# Side chains at a minibinder interface with a family 2 glycosyltransferase

The starting design is a 64-residue minibinder built from a helix and three strands. Its target is a glycosyltransferase family 2 protein from Candidatus Parcubacteria bacterium, possibly a single domain of it.

Target sequence: MQNFQQDLPKVSVIIPTYNRPALIQRAIKSVLNQTHQNFEIVIVDDSPNDETEKVVKSFNDQRIKYIKNKERKGLSAARNQGIKASDPQSKYIAFLDDDDEYLPILLEKAVKKWKKTVRLLWFVPMQK

Starting design: QLSPGEYLEMFERYFRSIARERGIPASITPILKREDGKLRIRAVLRDEDDEVIAELYATVPDEQ

The two are predicted to dock like this:
């Protein structure tokens, strides 16, 4: 049958992590607690051991995708890897550092506020 | 030419310098939107009152 919930746009939340099993747990919980629930979490783990992997897999949530790298790639590369691994049906991609956490309404506000803003607009000059 | 991660790093570095110059703790919110085969990159710098100080944008091809 059909889904009676509104089709909220899907958000892929990219969390690069390095050797922070306790902090990654807090970061993941903050995403699971969002008012906006149509998401996936893409963990990109550069850690040298499997302690972080054990924590991530203990959540037992199908929306969590885990990627383990053999060597440290760095933040920008890990973010790019997470973007490439994200569900192509996700309309939005968000980022959360492994030592940070989202307030409960962050995704809801981000999706709603993507509309054209009339606030101070400012950009770095583009290279041509 | 620049990847999304490289744009985000450049935007965040620039925003941190603004926040430091103004002497404020800054909230930087990067987000991407998939649209028409492209990734639209948006980063927003907010002050402690959640007011937008600055926004930066870039667009790159969506890799398949």
């Amino acid at each position: 049958m059909q889904n009676f919930q509104q089709d909220l746009p899907k958000v892929s939340v990219i969390i690069p992590t390095y050797n922070r099993p306790a902090l990654i747990q807090r970061a993941i919980k903050s995403v699971l607690n969002q008012t906006h629930q149509n998401f996936e979490i893409v963990i990109v783990d550069d850690s040298p051991n499997d302690e972080t992997e054990k924590v991530v897999k203990s959540f037992n949530d199908q929306r969590i995708k885990y990627i383990k790298n053999k060597e440290r790639k760095g933040l920008s590369a890990a973010r790019n890897q997470g973007i490439k691994a994200s569900d192509p049906q996700s309309k939005y991609i968000a980022f959360l550092d492994d030592d940070d956490e989202y307030l409960p309404i962050l995704l809801e506000k981000a999706v709603k506020k993507w509309k054209k803003t009339v606030r101070l607009l400012w950009f770095v000059p583009m290279q041509k | 030419q620049l990847s999304p991660g490289e744009y985000l790093e450049m935007f965040e570095r620039y925003f941190r310098s603004i926040a430091r110059e103004r002497g404020i703790p800054a909230s930087i919110t990067p987000i991407l939107k998939r649209e028409d085969g492209k990734l639209r990159i948006r980063a927003v710098l907010r002050d402690e009152d959640d007011e937008v100080i600055a926004e930066l944008y870039a667009t790159v091809p969506d890799e398949q």

The binder's first strand pairs with the target strand that runs from Tyr92 to Phe95. The binder's helix meets the target helix bearing Ser76, Arg79, Asn80 and Ile83, while its other strands lie against the target's Trp114 and Trp122.

All structures are computed, and every effect comes from comparing modelled complexes rather than from measurement. Each mutant carries swaps in the binder and is judged against the template, the best design so far.

## The rim and the paired strand

With methionine in place of Ile18 and glutamate in place of Asp50, predicted affinity turns out about the same. Position 18 has no steady target contact either way. Glu50 gives up the salt bridge that aspartate makes with the target's Lys109, and the pose shifts, so that bridge appears dispensable.

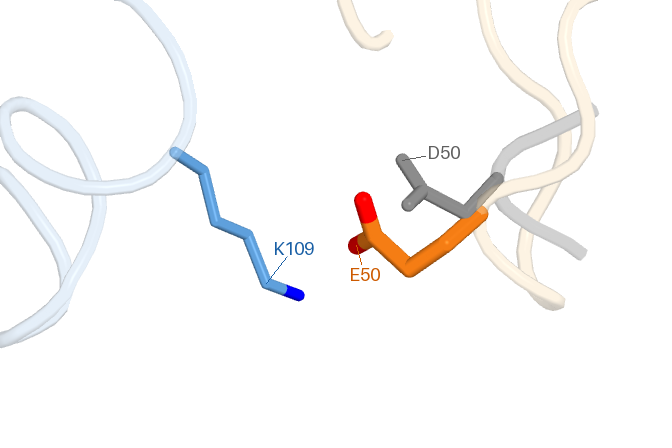
Glutamate (orange) in place of Asp50 (gray), with the target's Lys109 (blue). Only one of the repeated predictions is pictured each time, with dashes for its possible hydrogen bonds; a bond that most other predictions lack is treated as absent in the text.

Glutamine in place of Arg34 is likely a setback. Arginine hydrogen-bonds to the target's Ser86 and rests against Pro88. Glutamine keeps the backbone pairing with the target's Lys91 but turns to Ile93 and the backbone of Ser90. The shorter, neutral side chain probably engages this loop less fully.

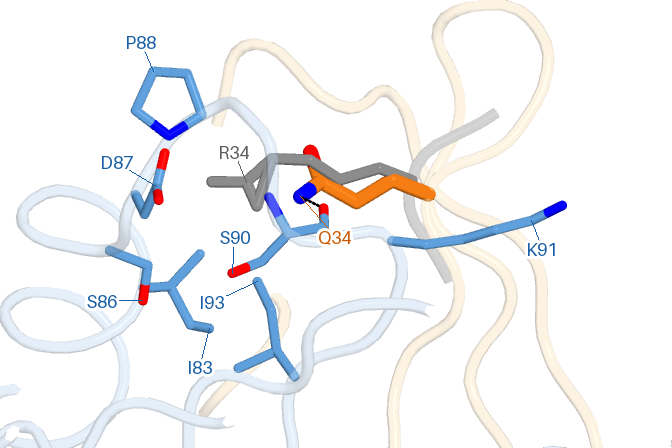
Glutamine in place of Arg34, with target residues including Ser86, Pro88, Ser90 and Ile93.

The binding call for aspartate in place of Glu12 with proline in place of Lys33 is a large predicted loss. Asp12 lacks the salt bridge to the target's Arg79. Pro33 still touches the target's Tyr92 and Trp114, but the pose shifts and the binder's Leu32 loses its packing against target Ile83 and Ile93. Proline has no backbone NH and fits strands poorly, though this pair cannot separate the two effects.

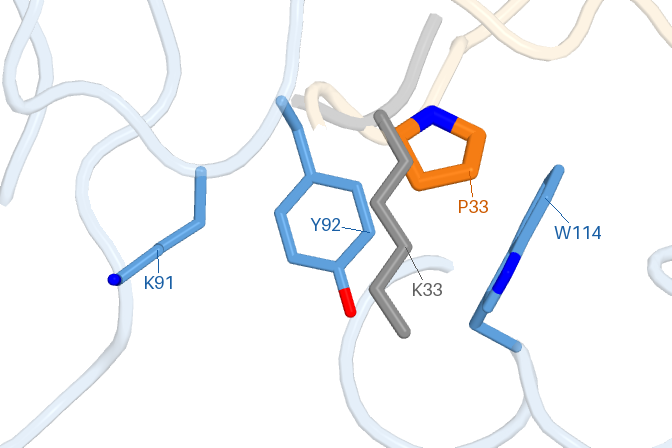
Proline in place of Lys33, with the target's Lys91, Tyr92 and Trp114.

## The helix and the chain ends

Given histidine in place of Gly5 and phenylalanine in place of Tyr14, the binder's hold is expected to loosen drastically. In the template, the Gly5 backbone hydrogen-bonds to the target's Ser76 and Asn80, and Tyr14 leans on target Trp122. The mutant cannot be placed reliably. So close an approach may leave no room for histidine, but the missing tyrosine hydroxyl could also matter.

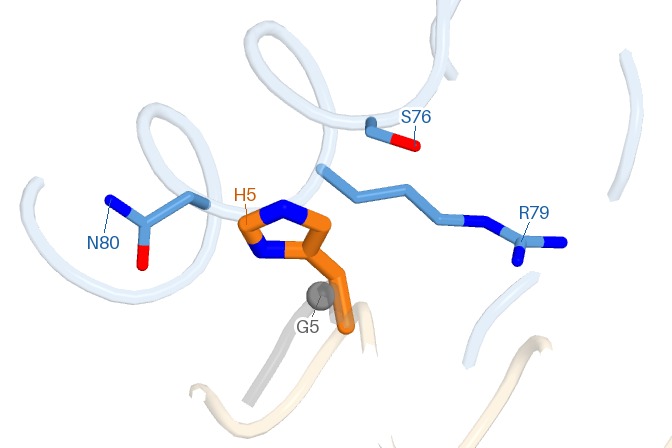
Histidine in place of Gly5, with the target's Ser76, Arg79 and Asn80.

The mutant with serine in place of Pro4 and alanine in place of Ile31 performs worse than the template in the prediction. Pro4 sits against the target's Ile83, which serine only grazes. Ile31 covers the target's Tyr92 and Trp114, whereas alanine reaches just the tryptophan. Both swaps remove nonpolar surface, and either could be responsible.

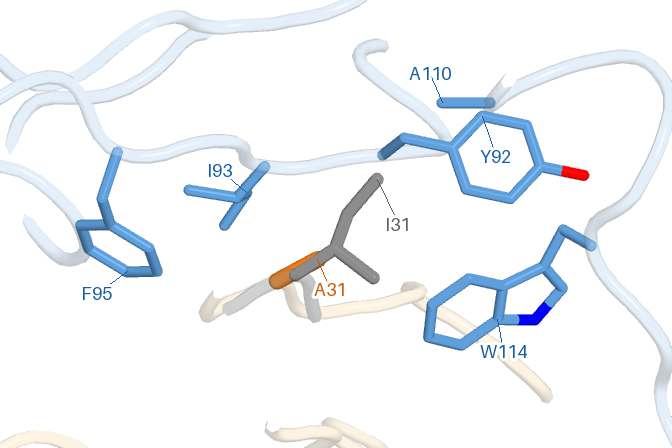
Alanine in place of Ile31, with target residues including Tyr92 and Trp114.

With arginine in place of Ser27 and leucine in place of Glu63, predicted affinity turns out higher. Neither original residue has a steady target contact, nor does Arg27. Leu63, however, settles against the target's Asn80, Ile83 and Lys84, and the binder's Gln64 now hydrogen-bonds to the backbone of that lysine. A nonpolar anchor for the tail is a plausible explanation, although neither swap is tested alone. Both pass into the new template.

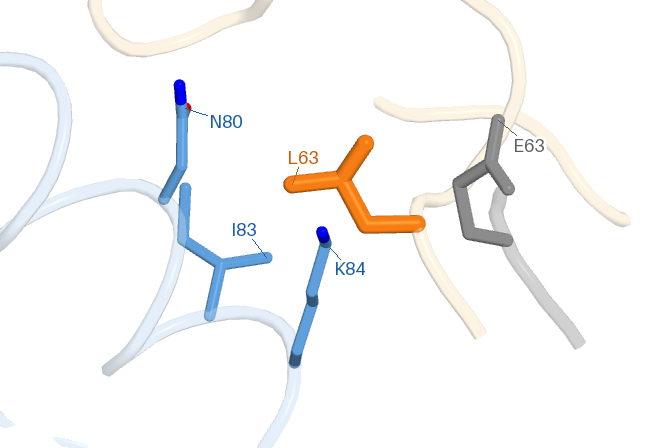
Leucine in place of Glu63, with the target's Asn80, Ile83 and Lys84.

Glutamine in place of Ser3 is likely a wash. Both residues hydrogen-bond to the target's Asn80, and the longer glutamine also packs against it. Either polar side chain seems adequate, and the template keeps serine.

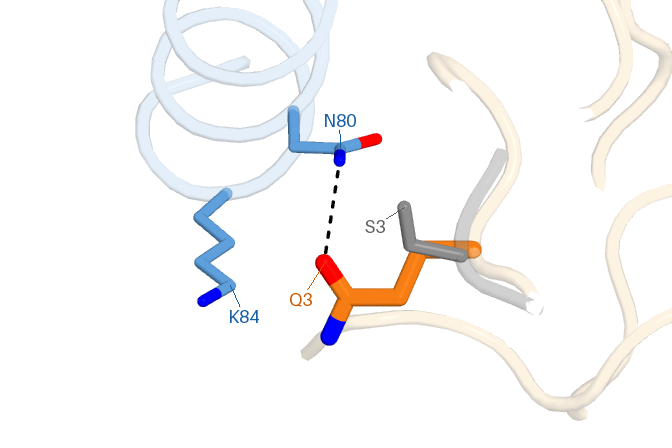
Glutamine in place of Ser3, with the target's Asn80 and Lys84.

## The strands and their flanking contacts

The binding call for tryptophan in place of Leu32 is a predicted loss. Leucine fits among the target's Ile83, Ile93 and Phe95. Tryptophan preserves the backbone pairing with Ile93 but packs against only Phe95. Its broad, rigid ring presumably fits this hollow less well than a branched aliphatic chain.

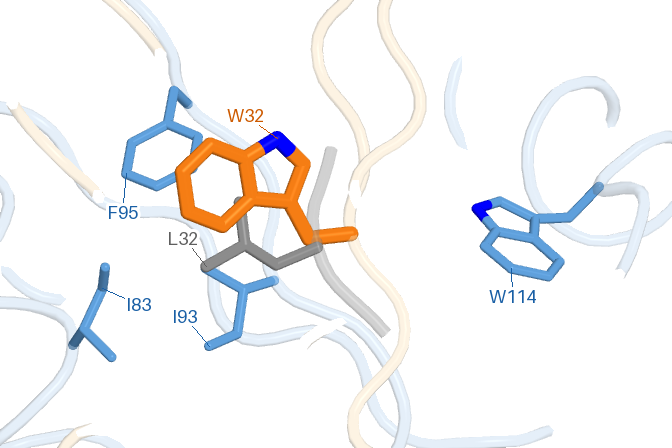
Tryptophan in place of Leu32, with the target's Ile83, Ile93, Phe95 and Trp114.

Given lysine in place of Arg34 and serine in place of Glu55, the hold is expected to loosen. Arginine here hydrogen-bonds to the target's Ser86 and the backbones of Asp87 and Ser90. Of these bonds lysine keeps only the one to Asp87, and the pose shifts. Glu55 merely brushes the target's Trp122, and serine has no steady contact. As with glutamine at 34, the inference is that arginine's several hydrogen-bond donors matter, though the serine may contribute.

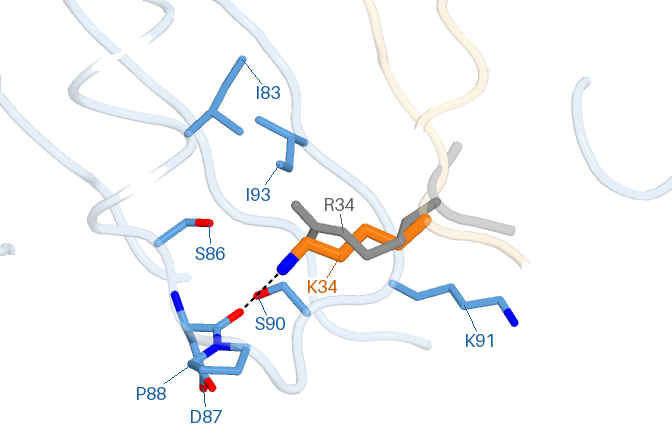
Lysine in place of Arg34, with target residues including Ser86, Asp87, Pro88 and Ser90.

The mutant with aspartate in place of Pro30 and lysine in place of Gln64 is predicted to perform on par with the template. Aspartate lies against the target's Phe95, as proline does. Gln64 hydrogen-bonds to the target backbone at Ile83, Lys84 and Ser86, while lysine retains only the Lys84 bond. Unless the swaps offset each other, the other tail bonds add little.

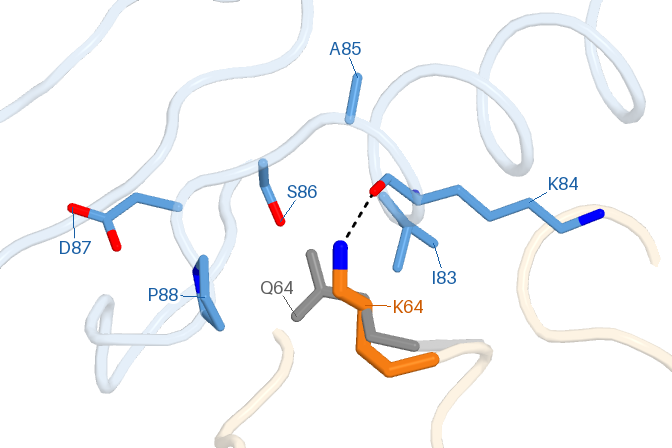
Lysine in place of Gln64, with the target stretch from Ile83 to Pro88.

With glutamine in place of Arg46 and asparagine in place of Glu55, predicted affinity turns out far lower. Gln46 removes a like-charge pairing with the target's Lys113, and Asn55 meets target Trp114. But the binder shifts, losing the packing of its Pro4, Ile31 and Leu32 against the target's Ile83, Trp114 and Ile93, respectively. The local contacts do not explain why it moves.

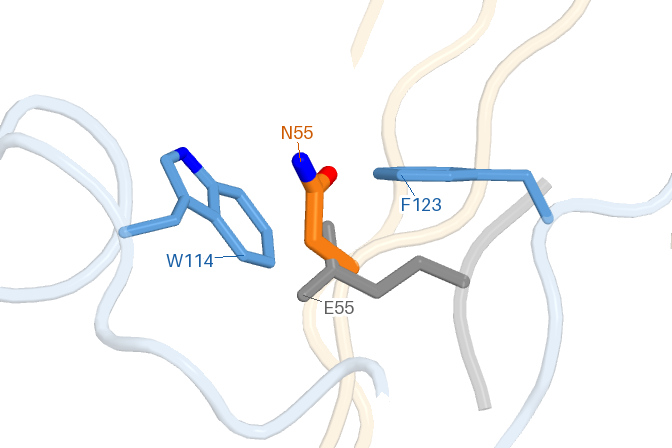
Asparagine in place of Glu55, with the target's Trp114 and Phe123 and the old binder laid onto the new pose.

## The face toward the target's tryptophans

Alanine in place of both Met10 and Tyr57 is likely a wash. Met10 touches the target's Met126, and Tyr57 its Leu120. Ala10 has no steady contact, and Ala57 only skims target Val118. Trimming two large side chains at so little cost suggests that these contacts are peripheral.

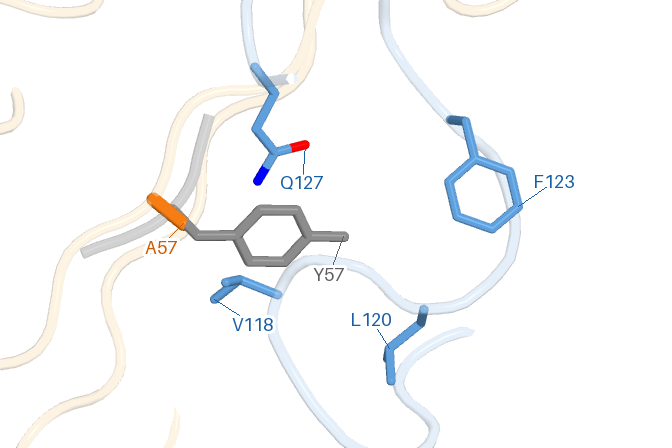
Alanine in place of Tyr57, with target residues including Val118 and Leu120.

The binding call for leucine in place of Arg40 is no predicted change. Both side chains lie against the target's Trp114. The ring apparently accepts either partner, so a positive charge seems unnecessary here.

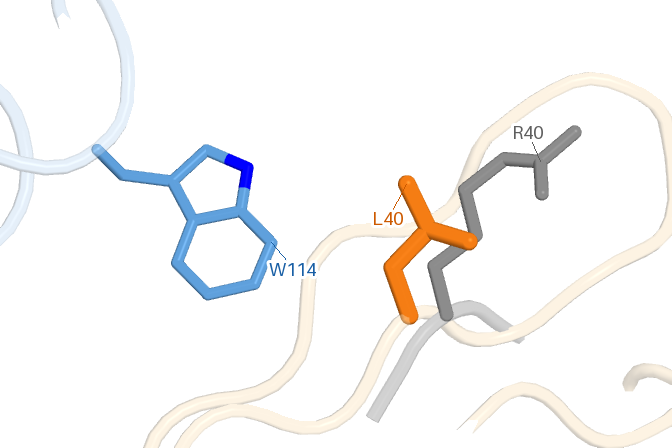
Leucine in place of Arg40, with the target's Trp114.

Given asparagine in place of Met10 and phenylalanine in place of Tyr57, the binder's grip is expected to hold steady. Asn10 gives up the target's Met126 and hardly reaches Lys128. Phe57 trades target Leu120 for Thr117, Trp122 and Phe123. The extra packing brings no net benefit, consistent with the tolerance for alanine at both positions.

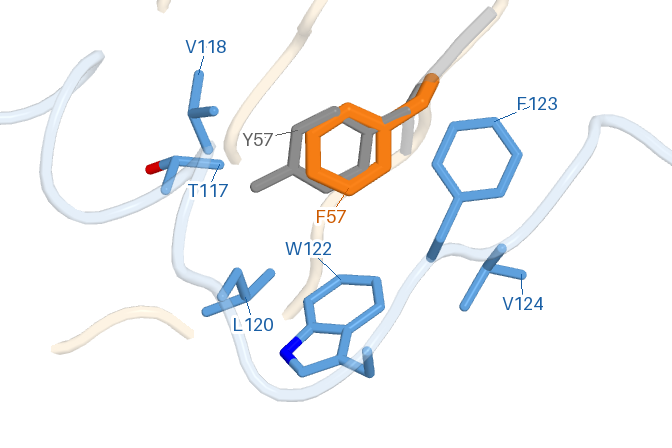
Phenylalanine in place of Tyr57, with target residues including Thr117, Leu120, Trp122 and Phe123.

The mutant with glycine in place of Ile31 and alanine in place of Tyr57 is predicted to perform worse than the template. Isoleucine packs against the target's Tyr92, Ala110 and Trp114, while glycine makes only glancing contacts. Ala57 loses target Leu120, but that swap is tolerated alongside Ala10, which points to the glycine. Both small replacements at 31 occur in poorer mutants, suggesting that the site needs nonpolar bulk.

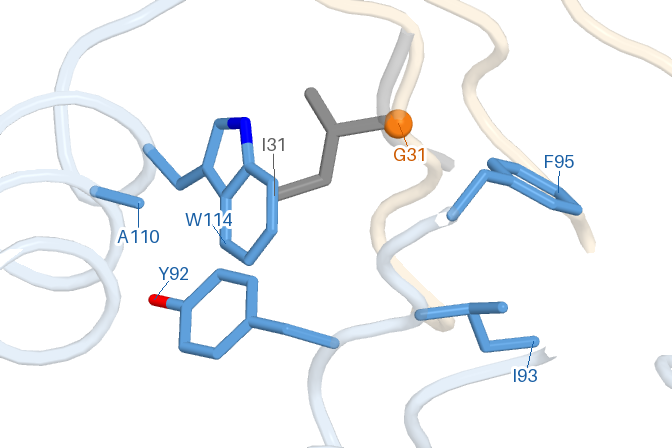
Glycine in place of Ile31, with target residues including Tyr92, Ala110 and Trp114.

## Around Phe95 and the interface edges

With arginine in place of Pro30, predicted affinity turns out higher. Arginine keeps proline's packing against the target's Phe95, adds backbone pairing with it, and forms a salt bridge to target Asp97. These additions probably outweigh its nearness to the target's Arg79 and some packing lost along the strand. The earlier aspartate at 30 makes neither new bond, so simply removing proline seems insufficient. Arg30 joins the template.

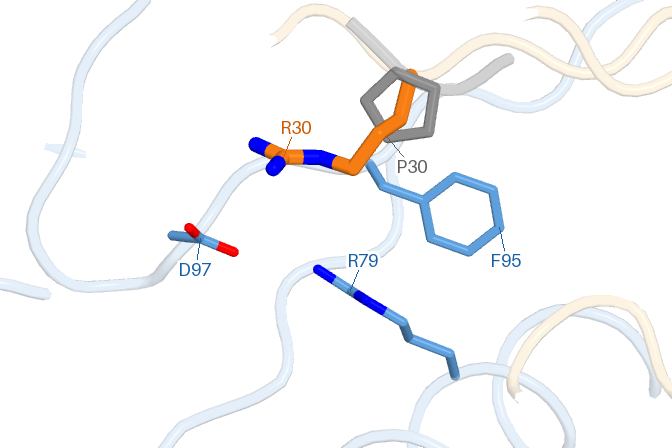
Arginine in place of Pro30, with the target's Arg79, Phe95 and Asp97.

Arginine in place of Leu8 with serine in place of Arg34 is likely a severe setback. In the template, Leu8 rests on the target's Phe95 and Arg34 bonds to the target backbone at Asp87 and Ser90. No dependable arrangement emerges for the mutant. One swap brings charge to a nonpolar contact and the other shortens the reach toward the loop, so either or both may be at fault.

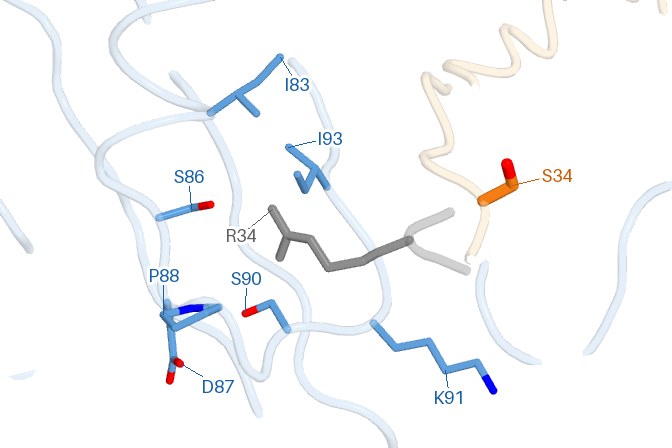
Serine in place of Arg34, laid onto the earlier design's pose, with target residues including Asp87, Ser90 and Lys91.

The binding call for glutamine in place of Leu56 is little or no predicted change. Leucine touches the target's Trp122, whereas glutamine only brushes its Met126. This edge of the interface again appears forgiving.

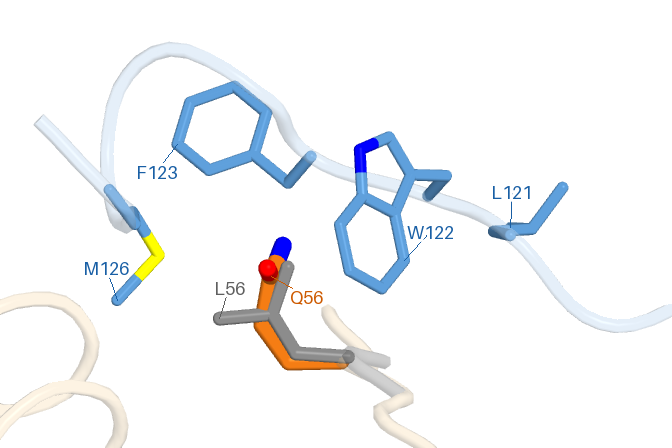
Glutamine in place of Leu56, with target residues including Trp122 and Met126.

Given aspartate in place of Glu12, the binder's grip is expected to stay about the same. Both acids form a salt bridge with the target's Arg79 and sit near its Asp97. This tolerance casts suspicion on Pro33 in the earlier double mutant, although the template has since changed. Glu12 stays.

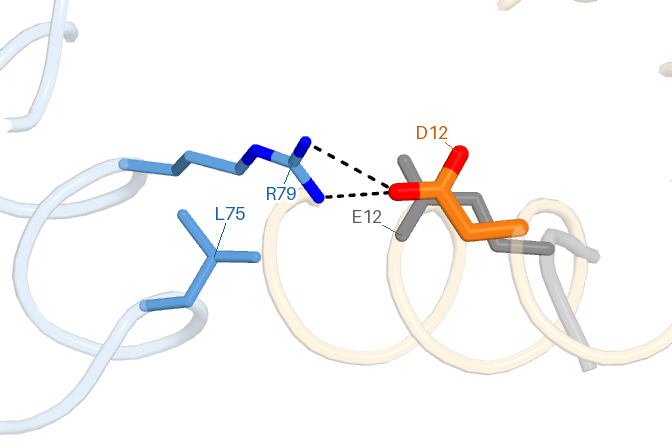
Aspartate in place of Glu12, with the target's Leu75 and Arg79.

## The whole interface

The best design overall carries arginine in place of Ser27, arginine in place of Pro30 and leucine in place of Glu63. It is predicted to bind better than the start, with a confidently modelled interface.

Final design: QLSPGEYLEMFERYFRSIARERGIPARITRILKREDGKLRIRAVLRDEDDEVIAELYATVPDLQ

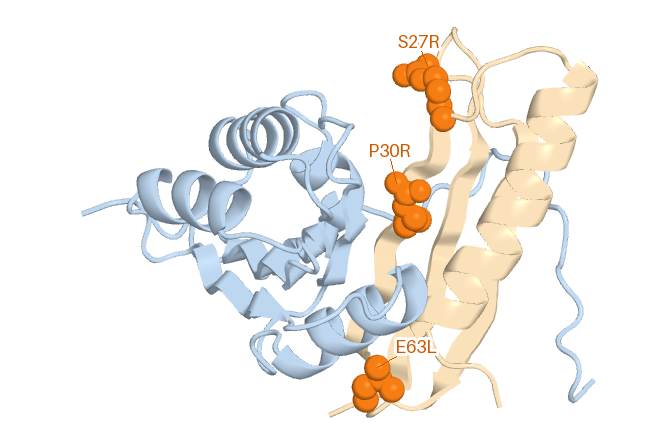
The final complex, with the target in pale blue, the binder in pale orange and side chains that differ from the start as orange spheres.

The predictions favor a binder whose positions 30 to 34 pair with the target strand. Arginine suits position 30, where it reaches the target's Asp97, and position 34, where it bonds to the target loop around Asp87 and Ser90. Between them, position 31 appears to need a sizeable nonpolar side chain, and position 32 prefers leucine to tryptophan against the target's Ile83 and Phe95.

With less certainty, because the evidence comes from paired swaps, they favor leucine at 63 against the target helix and keeping the binder's Pro4, Gly5 and Leu8. Either acid serves at 12, and binder positions 3, 10, 40, 56 and 57 accept the alternatives tried.

The models argue against shrinking position 31, enlarging 32 to tryptophan or replacing Arg34. Proline at 33, bulk at 5, charge at 8 and changing 46 and 55 together also call for caution, since each appears in a mutant predicted to bind far more weakly.